An antibody Fv against the hydrogenase maturation peptidase HycI

The starting design is an antibody Fv directed at the hydrogenase maturation peptidase HycI from Chloroflexota. Every structure and outcome described here is a computational prediction, untested by experiment.

Target: MPRVAFVGIGNEFNADDCVGPLIARKLAAKLKPRENVLILDAGTAPENFSGTLRKFQPDLVVLIDAVDMEQPVGTIAWLPWDAVEGMDAFTHGLPPSVLGAYLRQELGCEVGILGIQPASLTFDQPPAREVIASVTRMMGRIIKILNYQNY

Starting design: VH: EVQLQQSGPGLVKPSQTLSLTCAISGDSINSASYTWNWIRQSPSRGLEWLGRTFVHYHGYNDYAVSVKSRITINPDTSKNQFSLQLNSVTPEDTAVYYCARVNIGGDSSVPYLALGVWGQGTMVTVSS VL: QAVVTQPASVSGSPGQSITISCTGTSSAIGRNGYISWYQQHPGKAPKLIIYEVSKRPSGISYRFSGSKSGNTASLTISGLQAEDEANYYCSSYSRHISFGGGTKVTVL

Predicted complex (target, then binder):
């Protein structure tokens, strides 16, 4: 079975920037531990987990983050790691294209991005209802895919 | 304590290359948590971000659109410093140039996504 | 390009509170949580005084506070003092780093 790592990225205290960590924690709570699936709540520091990812040896890393795609709030998109190059689509200073290129080179894995369009990234504000609904939808889709593929 | 010390010539002729260096003490340039940035300031343009380098991430660079065709930022990990080169300068490139550090990651002890540490500044005049 | 806009000047008397505005688009300010403020005295490098809209770095006086409403971020200086006379810049961290044009604060 292909080895898949889900990496939630974002600042849980900054409104819709919570989506990555939130999905990672919800997946971890709903899925039994599996040798070929890793779930990381990386917060704002995905770079601190490169050693954990190296030990896991993933075939695919899925980065989960808020992405300003200039779409309706709550829009979910699967993005190639390099399709967002030059896009300031994320809520933190390490662009997913930079992280993706780094991980592909260092780990020999594929990298993809699951993005949700945020309404706001402001500190100490709650996430938008549309974004939370999309979190629930994305989590359900991930669980169904993993079960279908016998993870 | 992290300090950024700038050096380089203060006078450059038009059409030449502006070259500045920023030396880092109290920290390693090769950090997954930081980017190393150049900013300039002039009366006509105010503060203007020029670009950054992601040293840990194989020296990936990100440049402001206004200077992208003329700018290069080069890290030198062996000297713990990074440089700015701006080609084909004109008098409109006359400014005070600053280097600065930005925390882009999990260093919870420093301000996030802000220019927290600045060099002293270098006045560069582009004139015949 | 002025992604964000500040007033050219603001003045106040010692002990008063003043507020500096920083207005932009929804992407630059409204939905952006990464707004910072810098103080610059003549001949000196800018100094970070507020980050993430409202957070103060270590060593920055409680007299400096930041907030945001809609597409406008604000820096408030309470208990105005002579040494607060400086230029103040807001910054928006998004695709790239953008700065406002600066506001000269005069203490009367």
């Amino acid at each position: 079975m292909p080895r898949v790592a889900f990496v939630g990225i974002g600042n849980e205290f900054n409104a819709d920037d919570c989506v990555g960590p939130l999905i990672a924690r919800k997946l971890a709570a709903k899925l039994k531990p599996r040798e070929n699936v890793l779930i990381l709540d990386a917060g704002t520091a995905p770079e601190n987990f490169s050693g954990t990812l190296r030990k896991f040896q993933p075939d695919l890393v899925v980065l989960i983050d808020a992405v300003d795609m200039e779409q309706p709030v709550g829009t979910i998109a699967w993005l190639p790691w390099d399709a967002v190059e030059g896009m300031d689509a994320f809520t933190h200073g390490l662009p997913p294209s930079v992280l993706g290129a780094y991980l592909r080179q260092e780990l020999g894995c594929e990298v993809g991005i699951l993005g949700i369009q945020p309404a706001s990234l402001t500190f100490d504000q709650p996430p938008a209802r549309e974004v939370i609904a999309s979190v629930t939808r994305m989590m359900g889709r991930i669980i169904k895919i993993l079960n279908y593929q016998n993870y | 304590e992290v300090q950024l010390q700038q050096s380089g010539p203060g006078l450059v002729k038009p059409s030449q290359t502006l070259s500045l260096t920023c030396a880092i003490s109290g920290d390693s340039i090769n950090s997954a948590s930081y980017t190393w940035n150049w900013i300039r300031q002039s009366p006509s343009r105010g503060l203007e971000w020029l670009g950054r380098t992601f040293v840990h991430y194989h020296g990936y660079n990100d440049y402001a659109v206004s200077v992208k065709s003329r700018i290069t930022i080069n890290p030198d990990t062996s000297k713990n410093q990074f440089s700015l080169q701006l080609n084909s300068v004109t008098p409109e490139d006359t400014a005070v140039y600053y280097c600065a550090r930005v925390n882009i990651g999990g260093d919870s002890s420093v301000p996030y996504l802000a220019l927290g540490v600045w060099g002293q500044g270098t006045m560069v005049t582009v004139s015949s | 390009q002025a992604v964000v806009t500040q007033p050219a000047s603001v003045s106040g008397s010692p002990g008063q509170s003043i507020t500096i505005s920083c207005t932009g688009t929804s992407s630059a300010i409204g939905r952006n949580g990464y707004i910072s403020w810098y103080q610059q005295h003549p001949g000196k490098a800018p100094k970070l005084i507020i980050y993430e809209v409202s957070k103060r770095p270590s060593g920055i006086s409680y007299r400096f506070s930041g907030s945001k409403s809609g597409n406008t971020a604000s820096l408030t200086i309470s208990g105005l003092q002579a040494e607060d006379e400086a230029n103040y810049y807001c910054s928006s961290y998004s695709r790239h780093i953008s700065f406002g044009g600066g506001t000269k604060v005069t203490v009367l």

Binder residues are marked HC (heavy chain) or LC (light chain), and unmarked residues belong to the target. Numbering is sequential along each chain rather than by an antibody scheme.

CDR-H2 lays HC Phe54, HC Tyr57 and HC Tyr60 over a hydrophobic patch formed by Leu94, Pro95, Val98 and Tyr102. Alongside, HC His56 hydrogen-bonds to Tyr102 and HC His58 to Gln105. CDR-H3 spans from Thr44 and Glu47 to the loop carrying His92 and Gly93. The light chain adds polar contacts, including a salt bridge between LC Arg31 and Asp68. Each variant is compared with its parent, the best design at that point.

1. HC H56W + LC Y34S gives a large predicted loss and is set aside. In the parent, HC His56 both packs against and bonds to Tyr102, while LC Tyr34 in CDR-L1 hydrogen-bonds to Asn14 and the Thr91 backbone. Tryptophan may be too bulky for the first site, or serine too short for the second. The variant cannot be placed reliably on the target, so neither explanation is established.

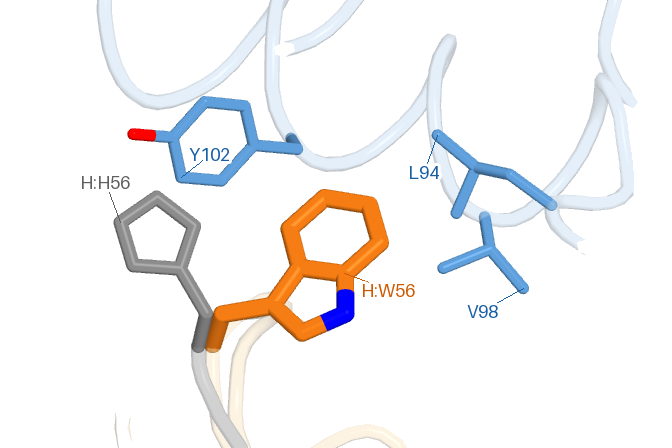
HC H56W is laid onto the parent's pose, with the old side chain in gray, the new one in orange, and target residues Leu94, Val98 and Tyr102 in blue. Each close-up shows one of several predicted models, with close polar atoms joined by dashes; the text goes by what most predictions agree on, which may be fewer bonds.

2. HC Y112T + LC R95N also brings a large predicted loss. HC Tyr112 in CDR-H3 originally rests against Thr44, and LC Arg95 in CDR-L3 bonds through its backbone to Asp88. Asparagine could in principle keep a backbone bond, whereas threonine cannot fill the space of an aromatic ring. With no dependable bound arrangement and both residues changed together, the cost cannot be apportioned.

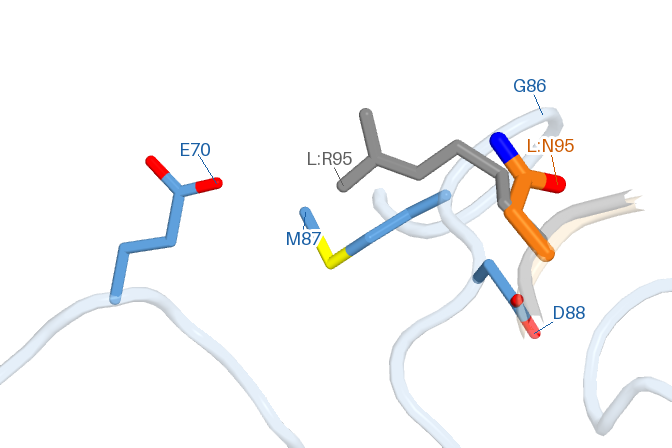
LC R95N is overlaid on the parent's pose near Glu70, Gly86, Met87 and Asp88.

3. HC Y112A alone produces a large predicted loss. Reducing the side chain to a methyl group removes the ring that meets Thr44, and no convincing complex remains. This isolates HC Tyr112 as important, probably because its bulk fills the interface or supports the shape of CDR-H3.

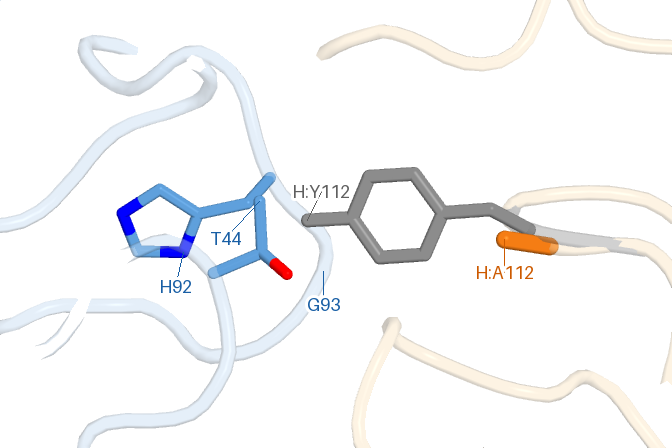
HC Y112A is shown in the parent's pose beside Thr44, His92 and Gly93.

4. With HC Y57R + HC G105I + HC Y112F, the predicted loss is again large. Arginine puts a charge where HC Tyr57 covers Leu94, Val98 and Tyr102. Isoleucine adds branched bulk where HC Gly105 grazes Thr44, Ala45 and Glu47, and phenylalanine removes the hydroxyl of HC Tyr112. Any of these could explain why the variant finds no clear position on the target.

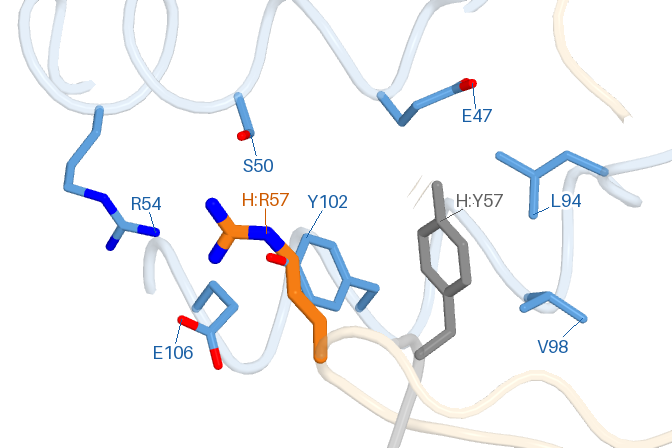
HC Y57R is superimposed on the parent's pose among target residues including Glu47, Leu94, Val98 and Tyr102.

5. A large predicted loss follows HC G105Y + HC G106L + LC Y93L, so the starting design remains the parent. There, the backbone of HC Gly106 bonds to Glu47, and LC Tyr93 in CDR-L3 lies against Gly93. Large side chains on consecutive glycines may crowd the target or distort CDR-H3, although the missing light-chain ring could also matter. The modelled complex is too uncertain to show new contacts.

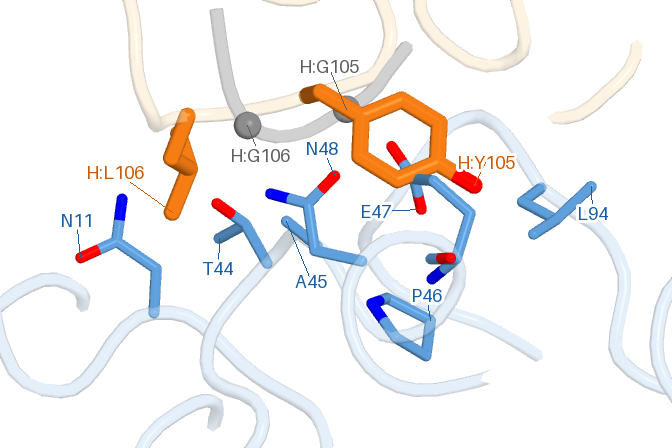
HC G105Y + HC G106L is laid onto the parent's pose beside the stretch from Thr44 to Asn48.

6. HC G105S yields a predicted gain and becomes the parent. Where glycine only brushes the surface, serine donates a hydrogen bond to Glu47. Its neighbors adjust: HC Gly106 exchanges its bond to Glu47 for a backbone-to-backbone bond with Thr44, and HC Asp107 bonds to Asn48. A small hydroxyl side chain seems well suited to reaching the carboxylate without crowding the loop.

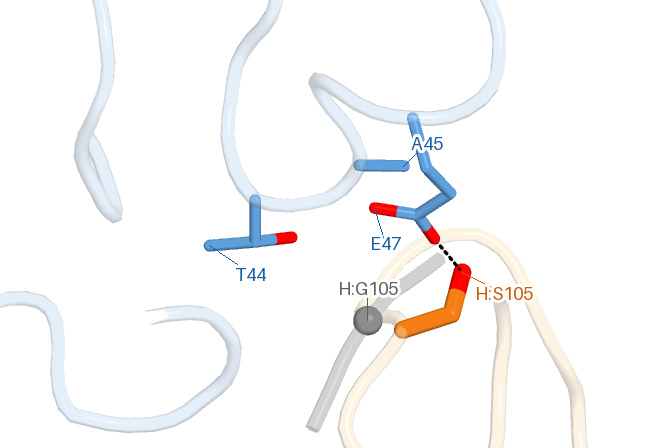
HC G105S is shown with Thr44, Ala45 and Glu47.

7. LC R31H leaves the prediction essentially unchanged and is not kept. In the parent, this CDR-L1 arginine forms a salt bridge with Asp68, lies against Phe90 and Ala119, and pairs its backbone with that of Leu121. Histidine merely skims the stretch from Ala119 to Thr122. The contacts do not explain why giving up so much costs so little.

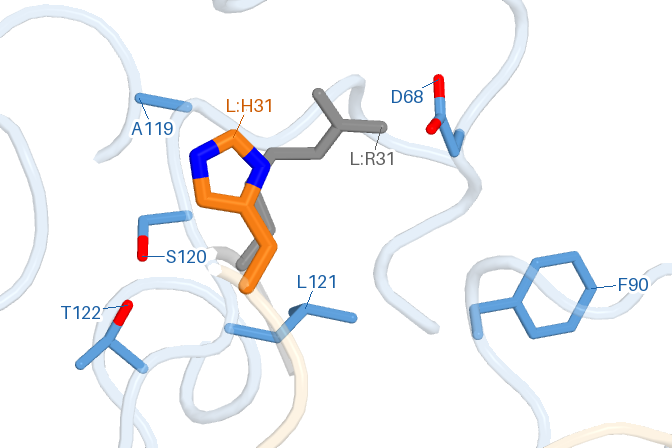
LC R31H appears beside Asp68, Phe90 and the stretch from Ala119 to Thr122.

8. HC Y60A + HC I104L makes no appreciable predicted difference, and the parent stands. Alanine gives up the bond from HC Tyr60 to Glu85 and most of the contact with Val98. In CDR-H3, HC Leu104 still meets Gly93 but no longer Leu94. Elsewhere, LC Arg95 gains contact with Gly86 and HC Gly106 loses its bond to Thr44. The lost interactions appear either dispensable or offset.

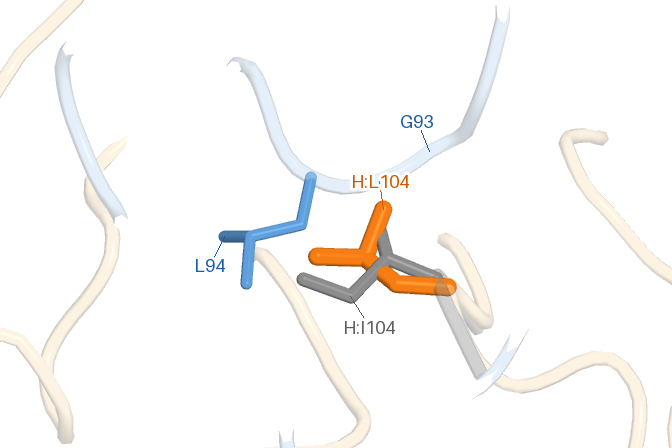
HC I104L is drawn with Gly93 and Leu94.

9. HC F54Y + HC Y57T + LC E52D incurs a large predicted loss, with no reliable placement on the target. In the parent, HC Phe54 and HC Tyr57 share the hydrophobic patch, while LC Glu52 in CDR-L2 hardly reaches Asn11. Removing the ring of HC Tyr57 is a plausible cause, since variant 4 also lacks it, but neither variant changes that position alone.

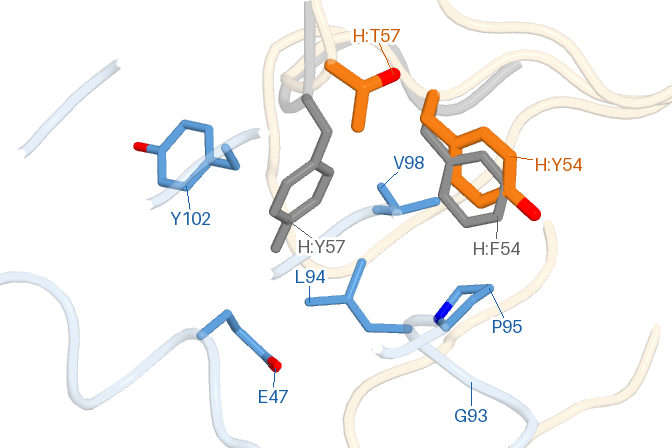
HC F54Y + HC Y57T is overlaid on the parent's pose near Leu94, Pro95, Val98 and Tyr102.

10. For HC Y60P + HC I104L, the result is a large predicted loss. The variant has no well-defined bound arrangement, yet differs from variant 8 only in having proline instead of alanine at HC position 60. Losing tyrosine's contacts with Glu85 and Val98 is therefore unlikely to be the cause. Proline restricts the backbone and lacks an amide hydrogen, which probably disturbs CDR-H2.

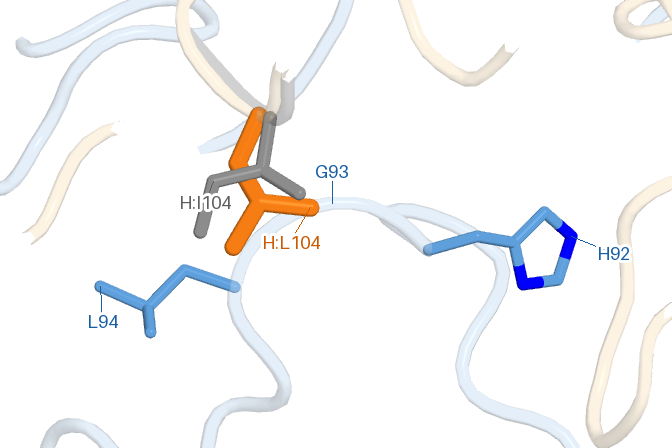
HC I104L is shown in the parent's pose with His92, Gly93 and Leu94.

11. HC D107G + LC S27R + LC S94T brings a predicted gain, and all three substitutions are carried forward. LC Ser27 in CDR-L1 has no lasting target contact, whereas arginine forms salt bridges with Asp68, Glu70 and Asp88. LC Thr94 comes just within reach of Asp88, to which the backbone of LC Arg95 now bonds. HC Gly107 gives up aspartate's contacts with Ala45 and Asn48. Charge pairing may help, but so may a more flexible CDR-H3 or the removal of a negative charge near Glu47.

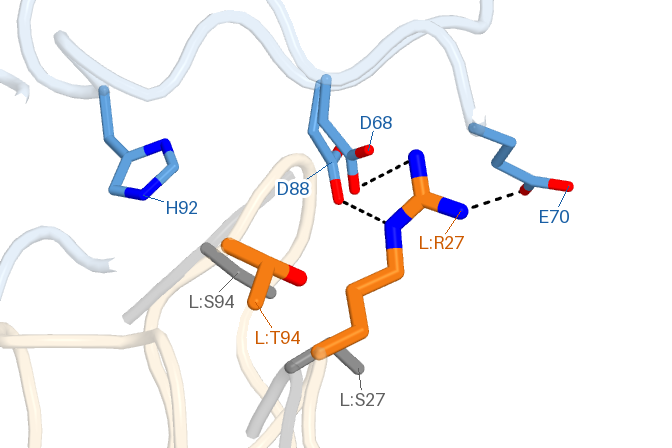
LC S27R + LC S94T is shown with Asp68, Glu70, Asp88 and His92.

12. HC L113S + LC Y34F + LC K55F is predicted to be roughly neutral and is not adopted. Serine loosens the packing of HC Leu113 against His92 and Gly93. LC Phe34 loses the bond to Asn14 but settles against Thr91 and His92, and LC Phe55 meets Phe123 as the lysine does. HC Tyr112 and LC Tyr93 gain bonds to the Gly93 backbone, while HC Gly106 and HC Tyr112 lose contacts with Thr44. These exchanges may simply balance.

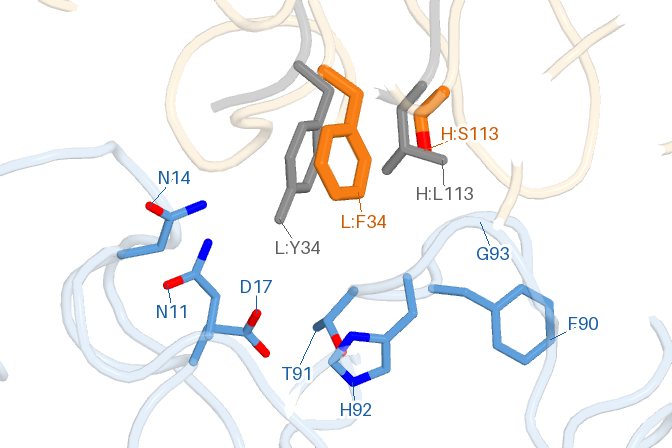
LC Y34F + HC L113S appears among target residues including Asn14, Thr91, His92 and Gly93.

13. Neither a predicted gain nor a loss comes from HC F54Y + LC R27S, so the parent is retained. HC Tyr54 covers Leu94, Pro95 and Val98 just as phenylalanine does. Restoring LC Ser27 removes the arginine's salt bridges, but LC Arg95 forms one with Glu85, and HC Tyr112 and LC Tyr34 bond to the backbones of Gly93 and Thr91, respectively. Either these changes compensate, or LC Arg27 contributes less than its contacts suggest.

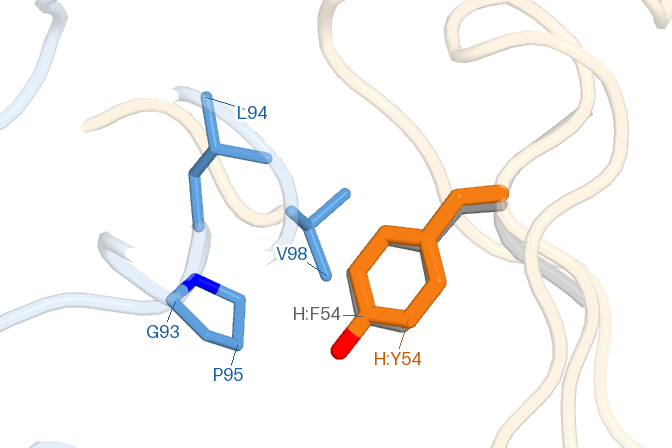
HC F54Y is drawn beside Gly93, Leu94, Pro95 and Val98.

14. HC T35S + HC L113P gives a predicted gain and is kept. HC position 35, in CDR-H1, makes no persistent target contact with either side chain. HC Pro113 retains leucine's contact with Gly93 but not with His92. LC Tyr34 moves its hydrogen bond from Asn14 to the Thr91 backbone, LC Glu52 takes up Asn14, and LC Tyr93 bonds to the Gly93 backbone, while LC Arg95 loses its bond to Asp88. The benefit looks indirect, perhaps from proline shaping CDR-H3, though the serine may contribute too.

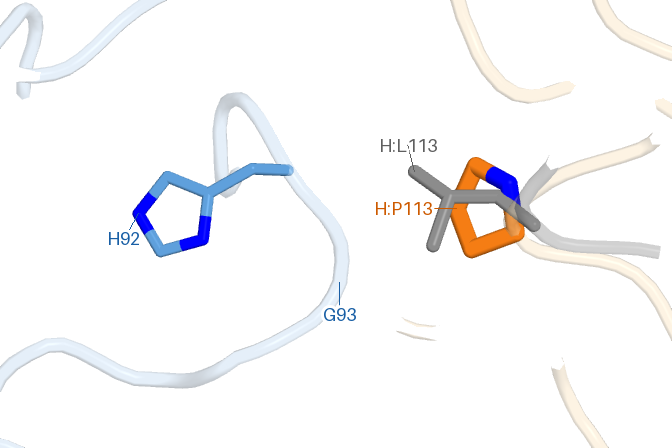
HC L113P is shown with His92 and Gly93.

Variant 14 is the best design overall, with a confidently modelled interface and a large predicted gain over the start. It carries HC T35S + HC G105S + HC D107G + HC L113P + LC S27R + LC S94T.

Final design: VH: EVQLQQSGPGLVKPSQTLSLTCAISGDSINSASYSWNWIRQSPSRGLEWLGRTFVHYHGYNDYAVSVKSRITINPDTSKNQFSLQLNSVTPEDTAVYYCARVNISGGSSVPYPALGVWGQGTMVTVSS VL: QAVVTQPASVSGSPGQSITISCTGTSRAIGRNGYISWYQQHPGKAPKLIIYEVSKRPSGISYRFSGSKSGNTASLTISGLQAEDEANYYCSSYTRHISFGGGTKVTVL

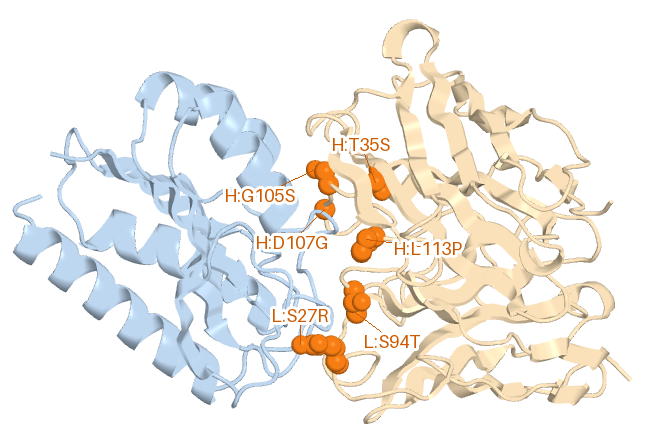
The whole final complex shows the target in pale blue and the binder in pale orange, with side chains that differ from the start as orange spheres.

The predictions favor a binder that covers Leu94, Pro95, Val98 and Tyr102 with aromatic rings at HC positions 54 and 57, with HC His56 and HC His58 supplying hydrogen bonds alongside. The clearest evidence, from single substitutions, supports tyrosine at HC 112, which ends up against His92, and a small hydrogen-bond donor, serine, at HC 105 facing Glu47. Glycine at HC 107 and proline at HC 113 are favored only as parts of combinations. In the light chain, tyrosines at positions 34 and 93 bond to the backbone of the target's Thr91 to Gly93 loop. Arginines at LC 27 and LC 31 complement the acidic surface around Asp68, though neither appears essential. The predictions argue against truncating HC Tyr112 or placing proline at HC 60 and, less certainly, against removing the ring at HC 57 or adding large side chains at HC 105 and HC 106.